# Binding a Deinococcus Antidote Protein, Mutation by Mutation

A phenylalanine stood out at the binding site of the target, a putative addiction module antidote protein from Deinococcus. Its ring projected from a helix near the amino terminus toward a helical minibinder of 78 residues.

Target sequence: MRTYRKFQDALIDELRADPEQAFAYLQVALEEFDQDGDLQHLMLAVRNVAEARGGVPELARQVGIGKTSLYKALSEDGNPTLSTISAVLHGLGYRLALAPAQPRAAS

Starting binder: SKEFLKLAKEIRKALKDPEFRKKLEEEVPDEELREEFIHLFEGGKGKVLQDTIAIVMAKSPEAREELKEIIEKVKKLI

Folding the sequences together gives this model.
Amino acid sequence: MRTYRKFQDALIDELRADPEQAFAYLQVALEEFDQDGDLQHLMLAVRNVAEARGGVPELARQVGIGKTSLYKALSEDGNPTLSTISAVLHGLGYRLALAPAQPRAAS
Amino acid sequence: SKEFLKLAKEIRKALKDPEFRKKLEEEVPDEELREEFIHLFEGGKGKVLQDTIAIVMAKSPEAREELKEIIEKVKKLI
């Protein structure tokens, strides 16, 4: 039987096998979000890392969020609160932090 | 690269066109493979998409050849 999601499975397997690459993957997604405000694609990247770290149902249990609510938050249609984003990142082993903004123009 | 990001944007735009979808069905008759390609390009953009594709191509030689073949076919249809 041919498997659905062959490309997705390859991504998830690599992010699972290499936690530092998973962190870098999220950092790239955050940088893009910082530039274009595209929350939906950021949340999809977070979902890929969540799938690599035990899956969305287990993450939902760990952070005390309903599975259906978490799936919606991590979807392209999601608009999670900052509290939800913080809880999810903490469940993945990360935390929110501030960094000084880089100047947009050198002059 | 800039060239890949431009191609990816063109692919995402083409995927919204029913006539392009029809031609893609003819070129990639395998529904599951075609749906995976569509999902890949609709599910990411920019550097995240570049990194995703690099991982797929490095991790699975079979997926690499299939994805390369589909991309070449799509480039001719655009």
């Amino acid at each position: 039987m041919r498997t659905y999601r062959k490309f997705q499975d390859a991504l998830i397997d690599e992010l699972r096998a290499d936690p530092e690459q998973a962190f870098a993957y999220l950092q790239v997604a955050l940088e893009e979000f910082d530039q274009d405000g595209d929350l939906q694609h950021l949340m999809l990247a977070v979902r890929n890392v969540a799938e690599a770290r035990g899956g969305v149902p287990e993450l939902a249990r760990q952070v005390g969020i309903g599975k259906t609510s978490l799936y919606k938050a991590l979807s392209e249609d999601g608009n999670p609160t900052l509290s939800t984003i913080s809880a999810v990142l903490h469940g993945l082993g990360y935390r929110l932090a501030l960094a000084p903004a880089q100047p947009r123009a050198a002059s | 690269s800039k060239e890949f990001l431009k191609l990816a944007k063109e692919i995402r735009k083409a995927l919204k066109d029913p006539e392009f979808r029809k031609k893609l069905e003819e070129e990639v008759p395998d529904e599951e493979l075609r749906e995976e390609f569509i999902h890949l390009f609709e599910g990411g953009k920019g550097k995240v998409l570049q990194d995703t594709i690099a991982i797929v191509m490095a991790k699975s030689p079979e997926a690499r050849e299939e994805l390369k073949e589909i991309i070449e076919k799509v480039k001719k249809l655009i």

All structures and binding effects described here were computed predictions, not laboratory measurements. Each round mutated the parent sequence, meaning the best binder up to that point.

## Round 1: Val48→Ile and Ile55→Tyr

The takeaway for Val48→Ile with Ile55→Tyr was that predicted binding deteriorated. In the binder's fourth helix, Val48 had nestled against target Tyr25, Val28, Ala29 and Glu32, and Ile55 against target Leu11, Glu14 and Gln21. Larger side chains may have crowded these surfaces, but the variant could not be placed reliably. Neither mutation was kept.

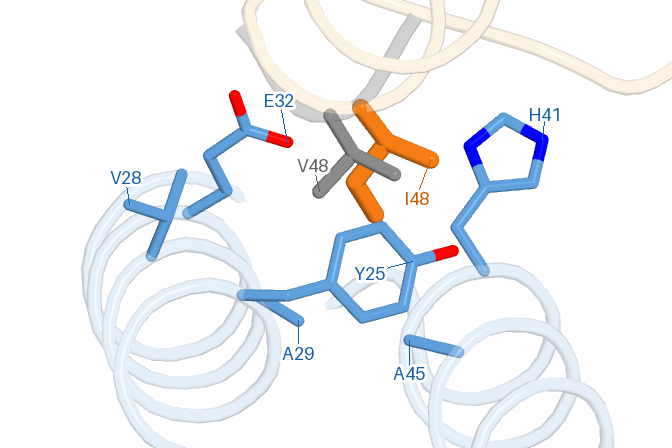
Val48→Ile, with the old side chain in gray, the new one in orange, and target residues including Tyr25, Val28 and Glu32 in blue. In every panel, a dashed line is a polar contact in that particular model; the discussion ignores those that don't recur across predictions.

## Round 2: Glu32→Tyr and Thr52→Gly

Glu32→Tyr with Thr52→Gly was flagged in the prediction as probably looser than the parent sequence, and was dropped. Binder Glu32, in the third helix, had only grazed target Arg2 and Thr3, while Thr52, in the fourth, had rested on target Leu11. Glycine removes packing surface and tends to destabilize helices, although no dependable complex emerged to support that explanation.

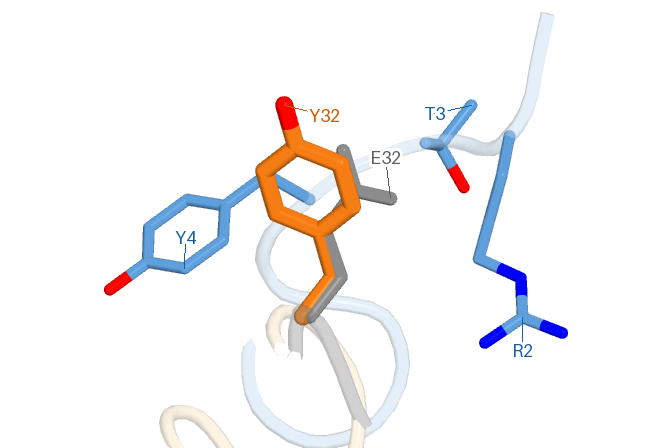
Glu32→Tyr, superimposed on the earlier pose beside target Arg2, Thr3 and Tyr4.

## Round 3: Gly44→Tyr

All told, the Gly44→Tyr variant was predicted to bind far more strongly, and it became the parent sequence. This loop glycine had hardly reached target His41. Tyrosine hydrogen-bonded to target Gln8 and Asn48 and lay against target Leu44, so a ring tipped with a hydroxyl apparently suited this partly polar patch. Elsewhere, binder Leu33 replaced Leu40 against target Phe7, and binder Val56 reached target Leu11.

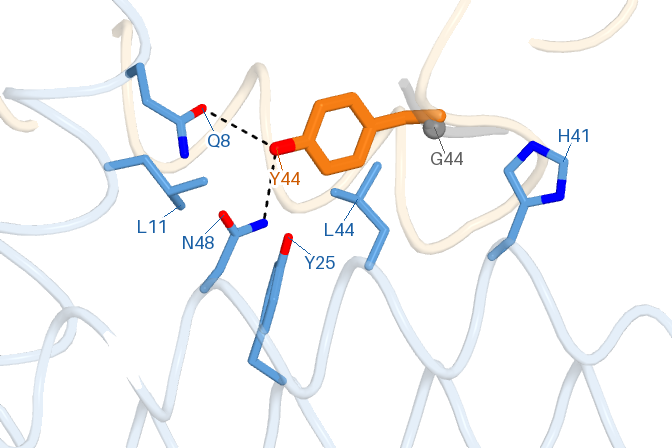
Gly44→Tyr among target Gln8, His41, Leu44 and Asn48.

## Round 4: Tyr44→Gly and Val56→Pro

After Tyr44→Gly and Val56→Pro, the modelled binder held on far more loosely than the parent sequence, which was retained. The first mutation removed the tyrosine that had bonded to target Gln8 and Asn48. The second put proline, which lacks a backbone amide hydrogen, into the fourth helix where valine had covered target Phe7 and Leu11. Either could have been responsible, and the binding geometry was uncertain.

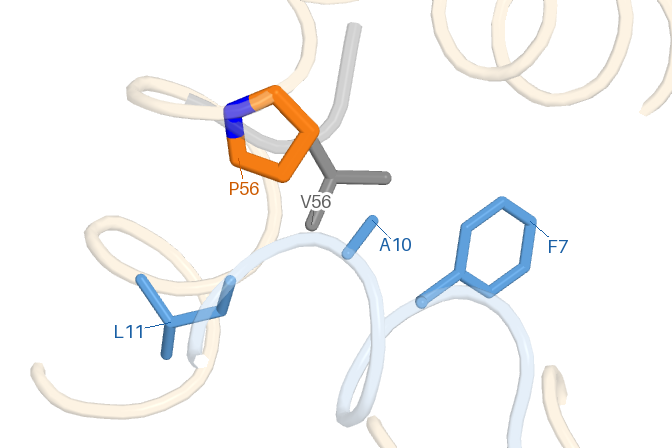
Val56→Pro beside target Phe7, Ala10 and Leu11.

## Round 5: His39→Phe and Thr52→Asp

The variant with His39→Phe and Thr52→Asp showed greatly reduced predicted binding and was set aside. Binder His39, in the third helix, had merely brushed target Gln8, whereas binder Thr52 had touched target Leu11 and hydrogen-bonded to target Tyr25. Burying a charge beside leucine was plausibly costly, but no trustworthy arrangement of the chains was found.

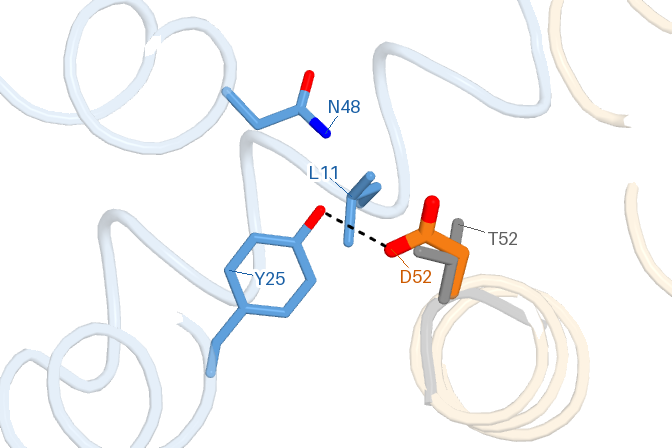
Thr52→Asp with target Leu11, Tyr25 and Asn48.

## Round 6: Asp51→Val and Ala58→Lys

For Asp51→Val with Ala58→Lys, the takeaway was improved predicted binding, and both fourth-helix mutations were carried forward. Aspartate had scarcely met target Tyr25 and Val28, while valine settled against that Val28. Binder position 58 made no consistent contact before or after. The new hydrophobic pairing offered a reasonable explanation, though it was not tested alone.

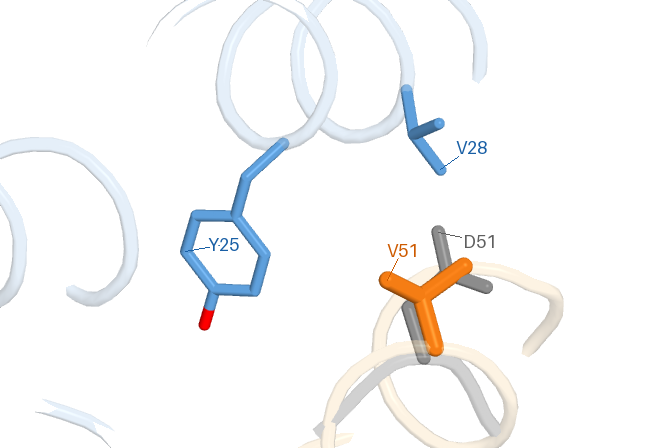
Asp51→Val next to target Tyr25 and Val28.

## Round 7: Glu36→Lys and Leu67→Ala

The prediction flagged Glu36→Lys with Leu67→Ala as probably much looser than the parent sequence, so neither was kept. Binder Glu36, in the third helix, had lain along target Arg5, Lys6 and Phe7, hydrogen-bonding to the backbone of the latter two. A carboxylate can cap the exposed amides at the start of a helix. Lysine cannot, and it met target Thr3 instead. In the binder's fifth helix, alanine also gave up leucine's contact with target Phe7.

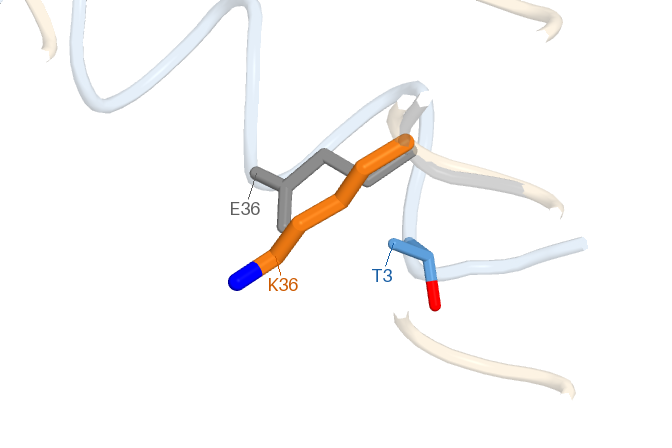
Glu36→Lys near target Thr3, with the old binder superimposed on the new pose.

## Round 8: Lys58→Ile

Overall, the Lys58→Ile variant was computed to bind far more weakly, and lysine stayed. Neither side chain engaged the target consistently, so direct contacts did not explain the result. The effect may have been indirect: among other shifts, binder Val51 left target Val28, and binder Val56 left target Leu11.

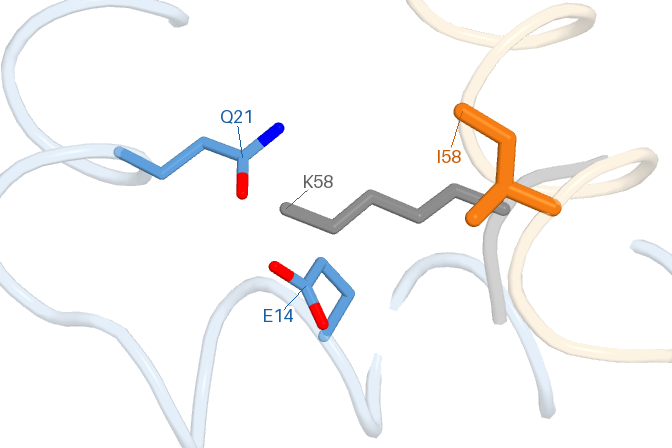
Lys58→Ile with target Glu14 and Gln21.

## Round 9: Lys45→Gln and Glu66→Trp

After Lys45→Gln and Glu66→Trp, the binder's predicted grip was much looser than that of the parent sequence, and both were discarded. The loop lysine had formed salt bridges with target Asp36 and Asp38, which gave way to a hydrogen bond from glutamine to Asp38. In the fifth helix, Glu66 had paired with target Lys6, which tryptophan only skimmed, and binder Glu62 lost its bridge to that lysine too. Lost charge pairing at either site probably contributed.

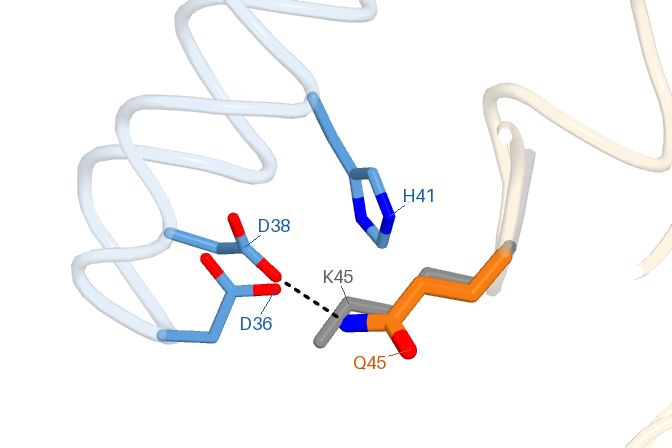
Lys45→Gln beside target Asp36, Asp38 and His41.

## Round 10: Leu33→Arg and Ser60→Lys

The variant carrying Leu33→Arg and Ser60→Lys showed reduced predicted binding and was not retained. Leucine in the third helix had leaned on target Phe7, whereas arginine found no lasting partner. Binder loop position 60 remained at the fringe of target Ala10. Losing hydrophobic contact may have mattered, although binder Leu40 moved onto Phe7 and binder Tyr44 also shifted, from target Leu44 to Leu11.

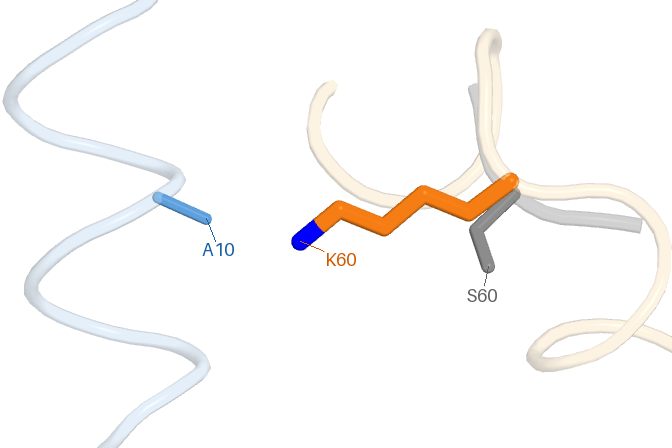
Ser60→Lys near target Ala10, with the old binder overlaid on the new pose.

## Round 11: Gly43→Lys and Lys59→His

The takeaway from Gly43→Lys with Lys59→His was a large improvement in predicted binding, and both entered the parent sequence. At the end of the third helix, glycine's backbone hydrogen bond to target His41 was exchanged for lysine's salt bridge to target Glu76. In the fourth, histidine preserved the packing against target Ala10, Asp13 and Glu14 and added a hydrogen bond to Glu14. Binder Lys45 and Val48 also made new contacts with target His41. Either mutation could have driven the gain.

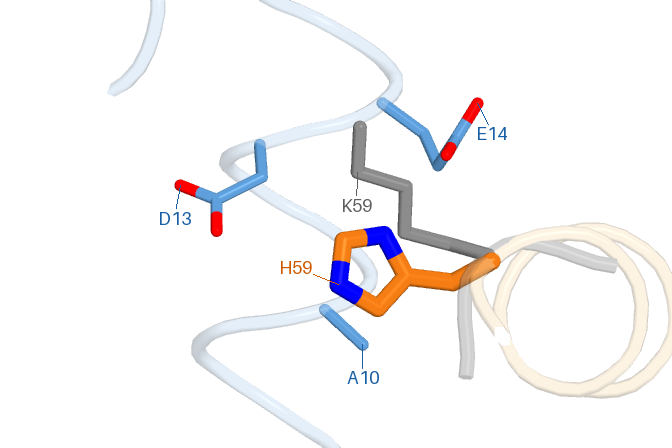
Lys59→His alongside target Ala10, Asp13 and Glu14.

## Round 12: Tyr44→Phe and Ile55→Glu

Tyr44→Phe with Ile55→Glu was flagged in the modelling as probably far looser than the parent sequence, and went no further. Lacking the hydroxyl, phenylalanine lost the hydrogen bonds to target Gln8 and Asn48, and it also slipped off target Leu44. Glutamate hydrogen-bonded to target Gln21, but lost isoleucine's packing against target Tyr25 and brought a negative charge close to target Glu14. Both changes looked chemically unfavorable.

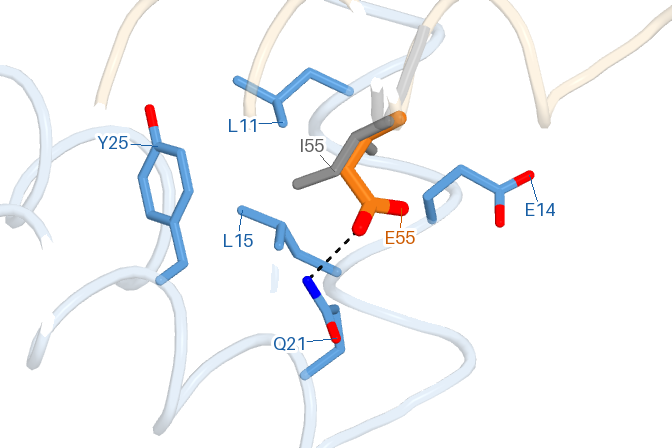
Ile55→Glu among target Leu11, Glu14, Gln21 and Tyr25.

## Round 13: Lys43→Thr and His59→Ile

On balance, the variant with Lys43→Thr and His59→Ile was predicted to bind about as well as the parent sequence, which stayed in place. Threonine traded the bridge to target Glu76 for packing against target Leu44 and a backbone hydrogen bond to target His41. Isoleucine still touched target Ala10 and Glu14 without histidine's hydrogen bond, while binder Lys58 gained a salt bridge to Glu14. Gains and losses may have cancelled.

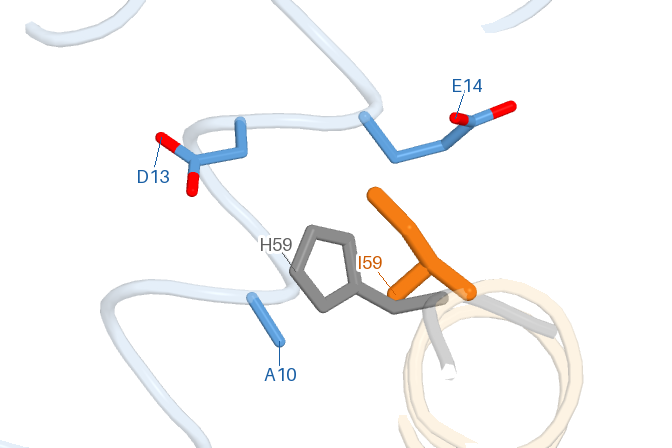
His59→Ile with target Ala10, Asp13 and Glu14.

## Round 14: Glu36→Leu and Lys43→Thr

After Glu36→Leu and Lys43→Thr, the binder was expected to hold on far more loosely than the parent sequence, and the pair was dropped. Leucine touched target Thr3 and Phe7 but could not reproduce glutamate's bonds to the target backbone. Threonine again gave up target Glu76. Because round 13 had tolerated that threonine, albeit with another partner mutation, losing binder Glu36 was the likelier cause.

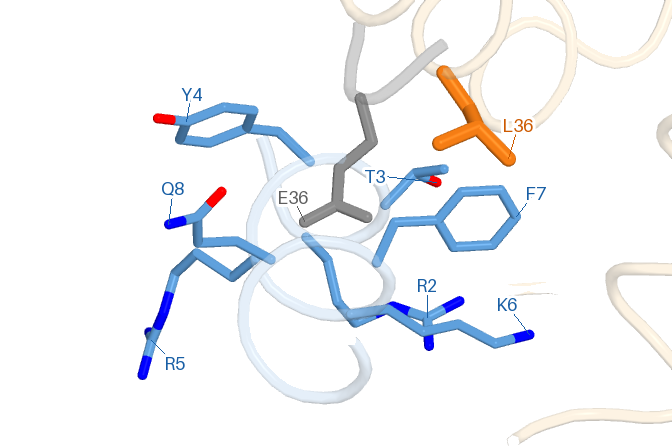
Glu36→Leu beside the target stretch from Arg2 to Gln8.

## Round 15: Val48→Ala and Glu66→Leu

The variant combining Val48→Ala and Glu66→Leu showed sharply reduced predicted binding and was rejected. Valine had fitted among target Tyr25, Val28, Ala29 and His41, with its backbone bonded to target Glu32. Alanine, presumably too small, barely reached this surface. Leucine at binder position 66 contacted target Lys6 and Phe7 but forfeited the salt bridge to Lys6.

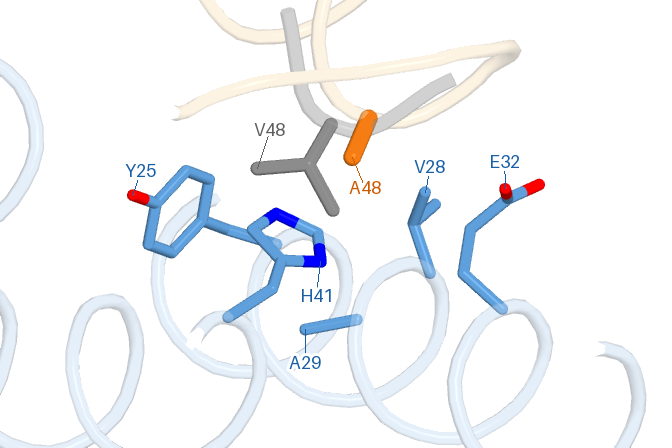
Val48→Ala among target Tyr25, Val28, Ala29, Glu32 and His41.

## Round 16: Glu32→Val and Val56→Arg

The takeaway for Glu32→Val with Val56→Arg was that predicted binding deteriorated greatly, so neither was adopted. Binder position 32 switched from target Tyr4 to Arg2. Where Val56 had touched target Phe7, arginine spread across Phe7, Ala10 and Leu11. A bulky charge on this nonpolar patch may have disturbed its neighbors, since binder Leu33 left Phe7 and binder Glu36 lost its bond to the backbone of target Lys6.

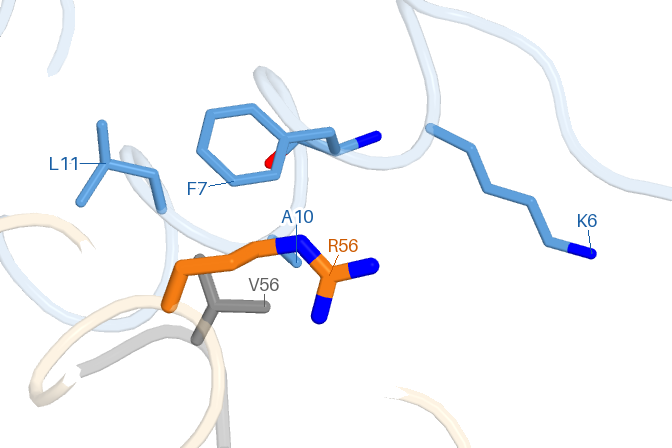
Val56→Arg with target Lys6, Phe7, Ala10 and Leu11.

## What the predictions favored

The best design came from round 11 and was predicted to bind far more strongly than the start. It carried Gly43→Lys, Gly44→Tyr, Asp51→Val, Ala58→Lys and Lys59→His.

Final binder: SKEFLKLAKEIRKALKDPEFRKKLEEEVPDEELREEFIHLFEKYKGKVLQVTIAIVMKHSPEAREELKEIIEKVKKLI

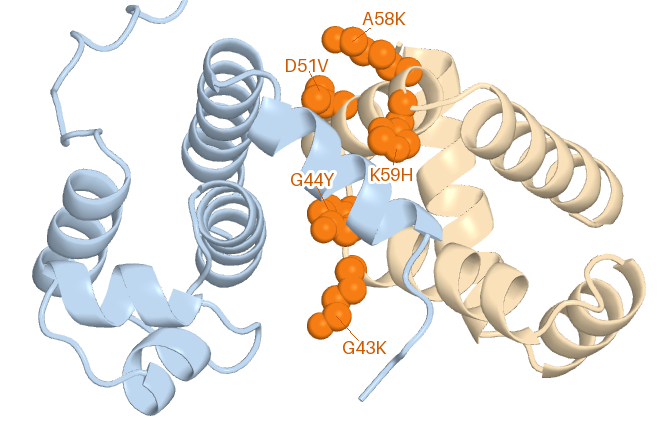
The final complex, with the target in pale blue, the binder in pale orange and the side chains that differ from the start as orange spheres.

The clearest predicted preferences, each tested alone, were tyrosine over glycine at binder position 44, reaching target Gln8, Leu44 and Asn48, and lysine over isoleucine at 58. The others were inferred from paired mutations.

Around target Phe7 and Leu11, the predictions favored hydrophobic side chains at binder positions 33, 55, 56 and 67, with threonine at 52. Valines at binder positions 48 and 51 suited the surface around target Val28. The favored polar anchors were binder Glu36 against the target backbone, Lys45 beside target Asp36 and Asp38, and Glu66 beside target Lys6. Binder positions 43 and 59 accepted lysine with histidine or threonine with isoleucine.

The predictions disfavored variants that removed those anchors, placed charges against the nonpolar patch, resized binder Val48, or introduced glycine or proline into the binder's fourth helix.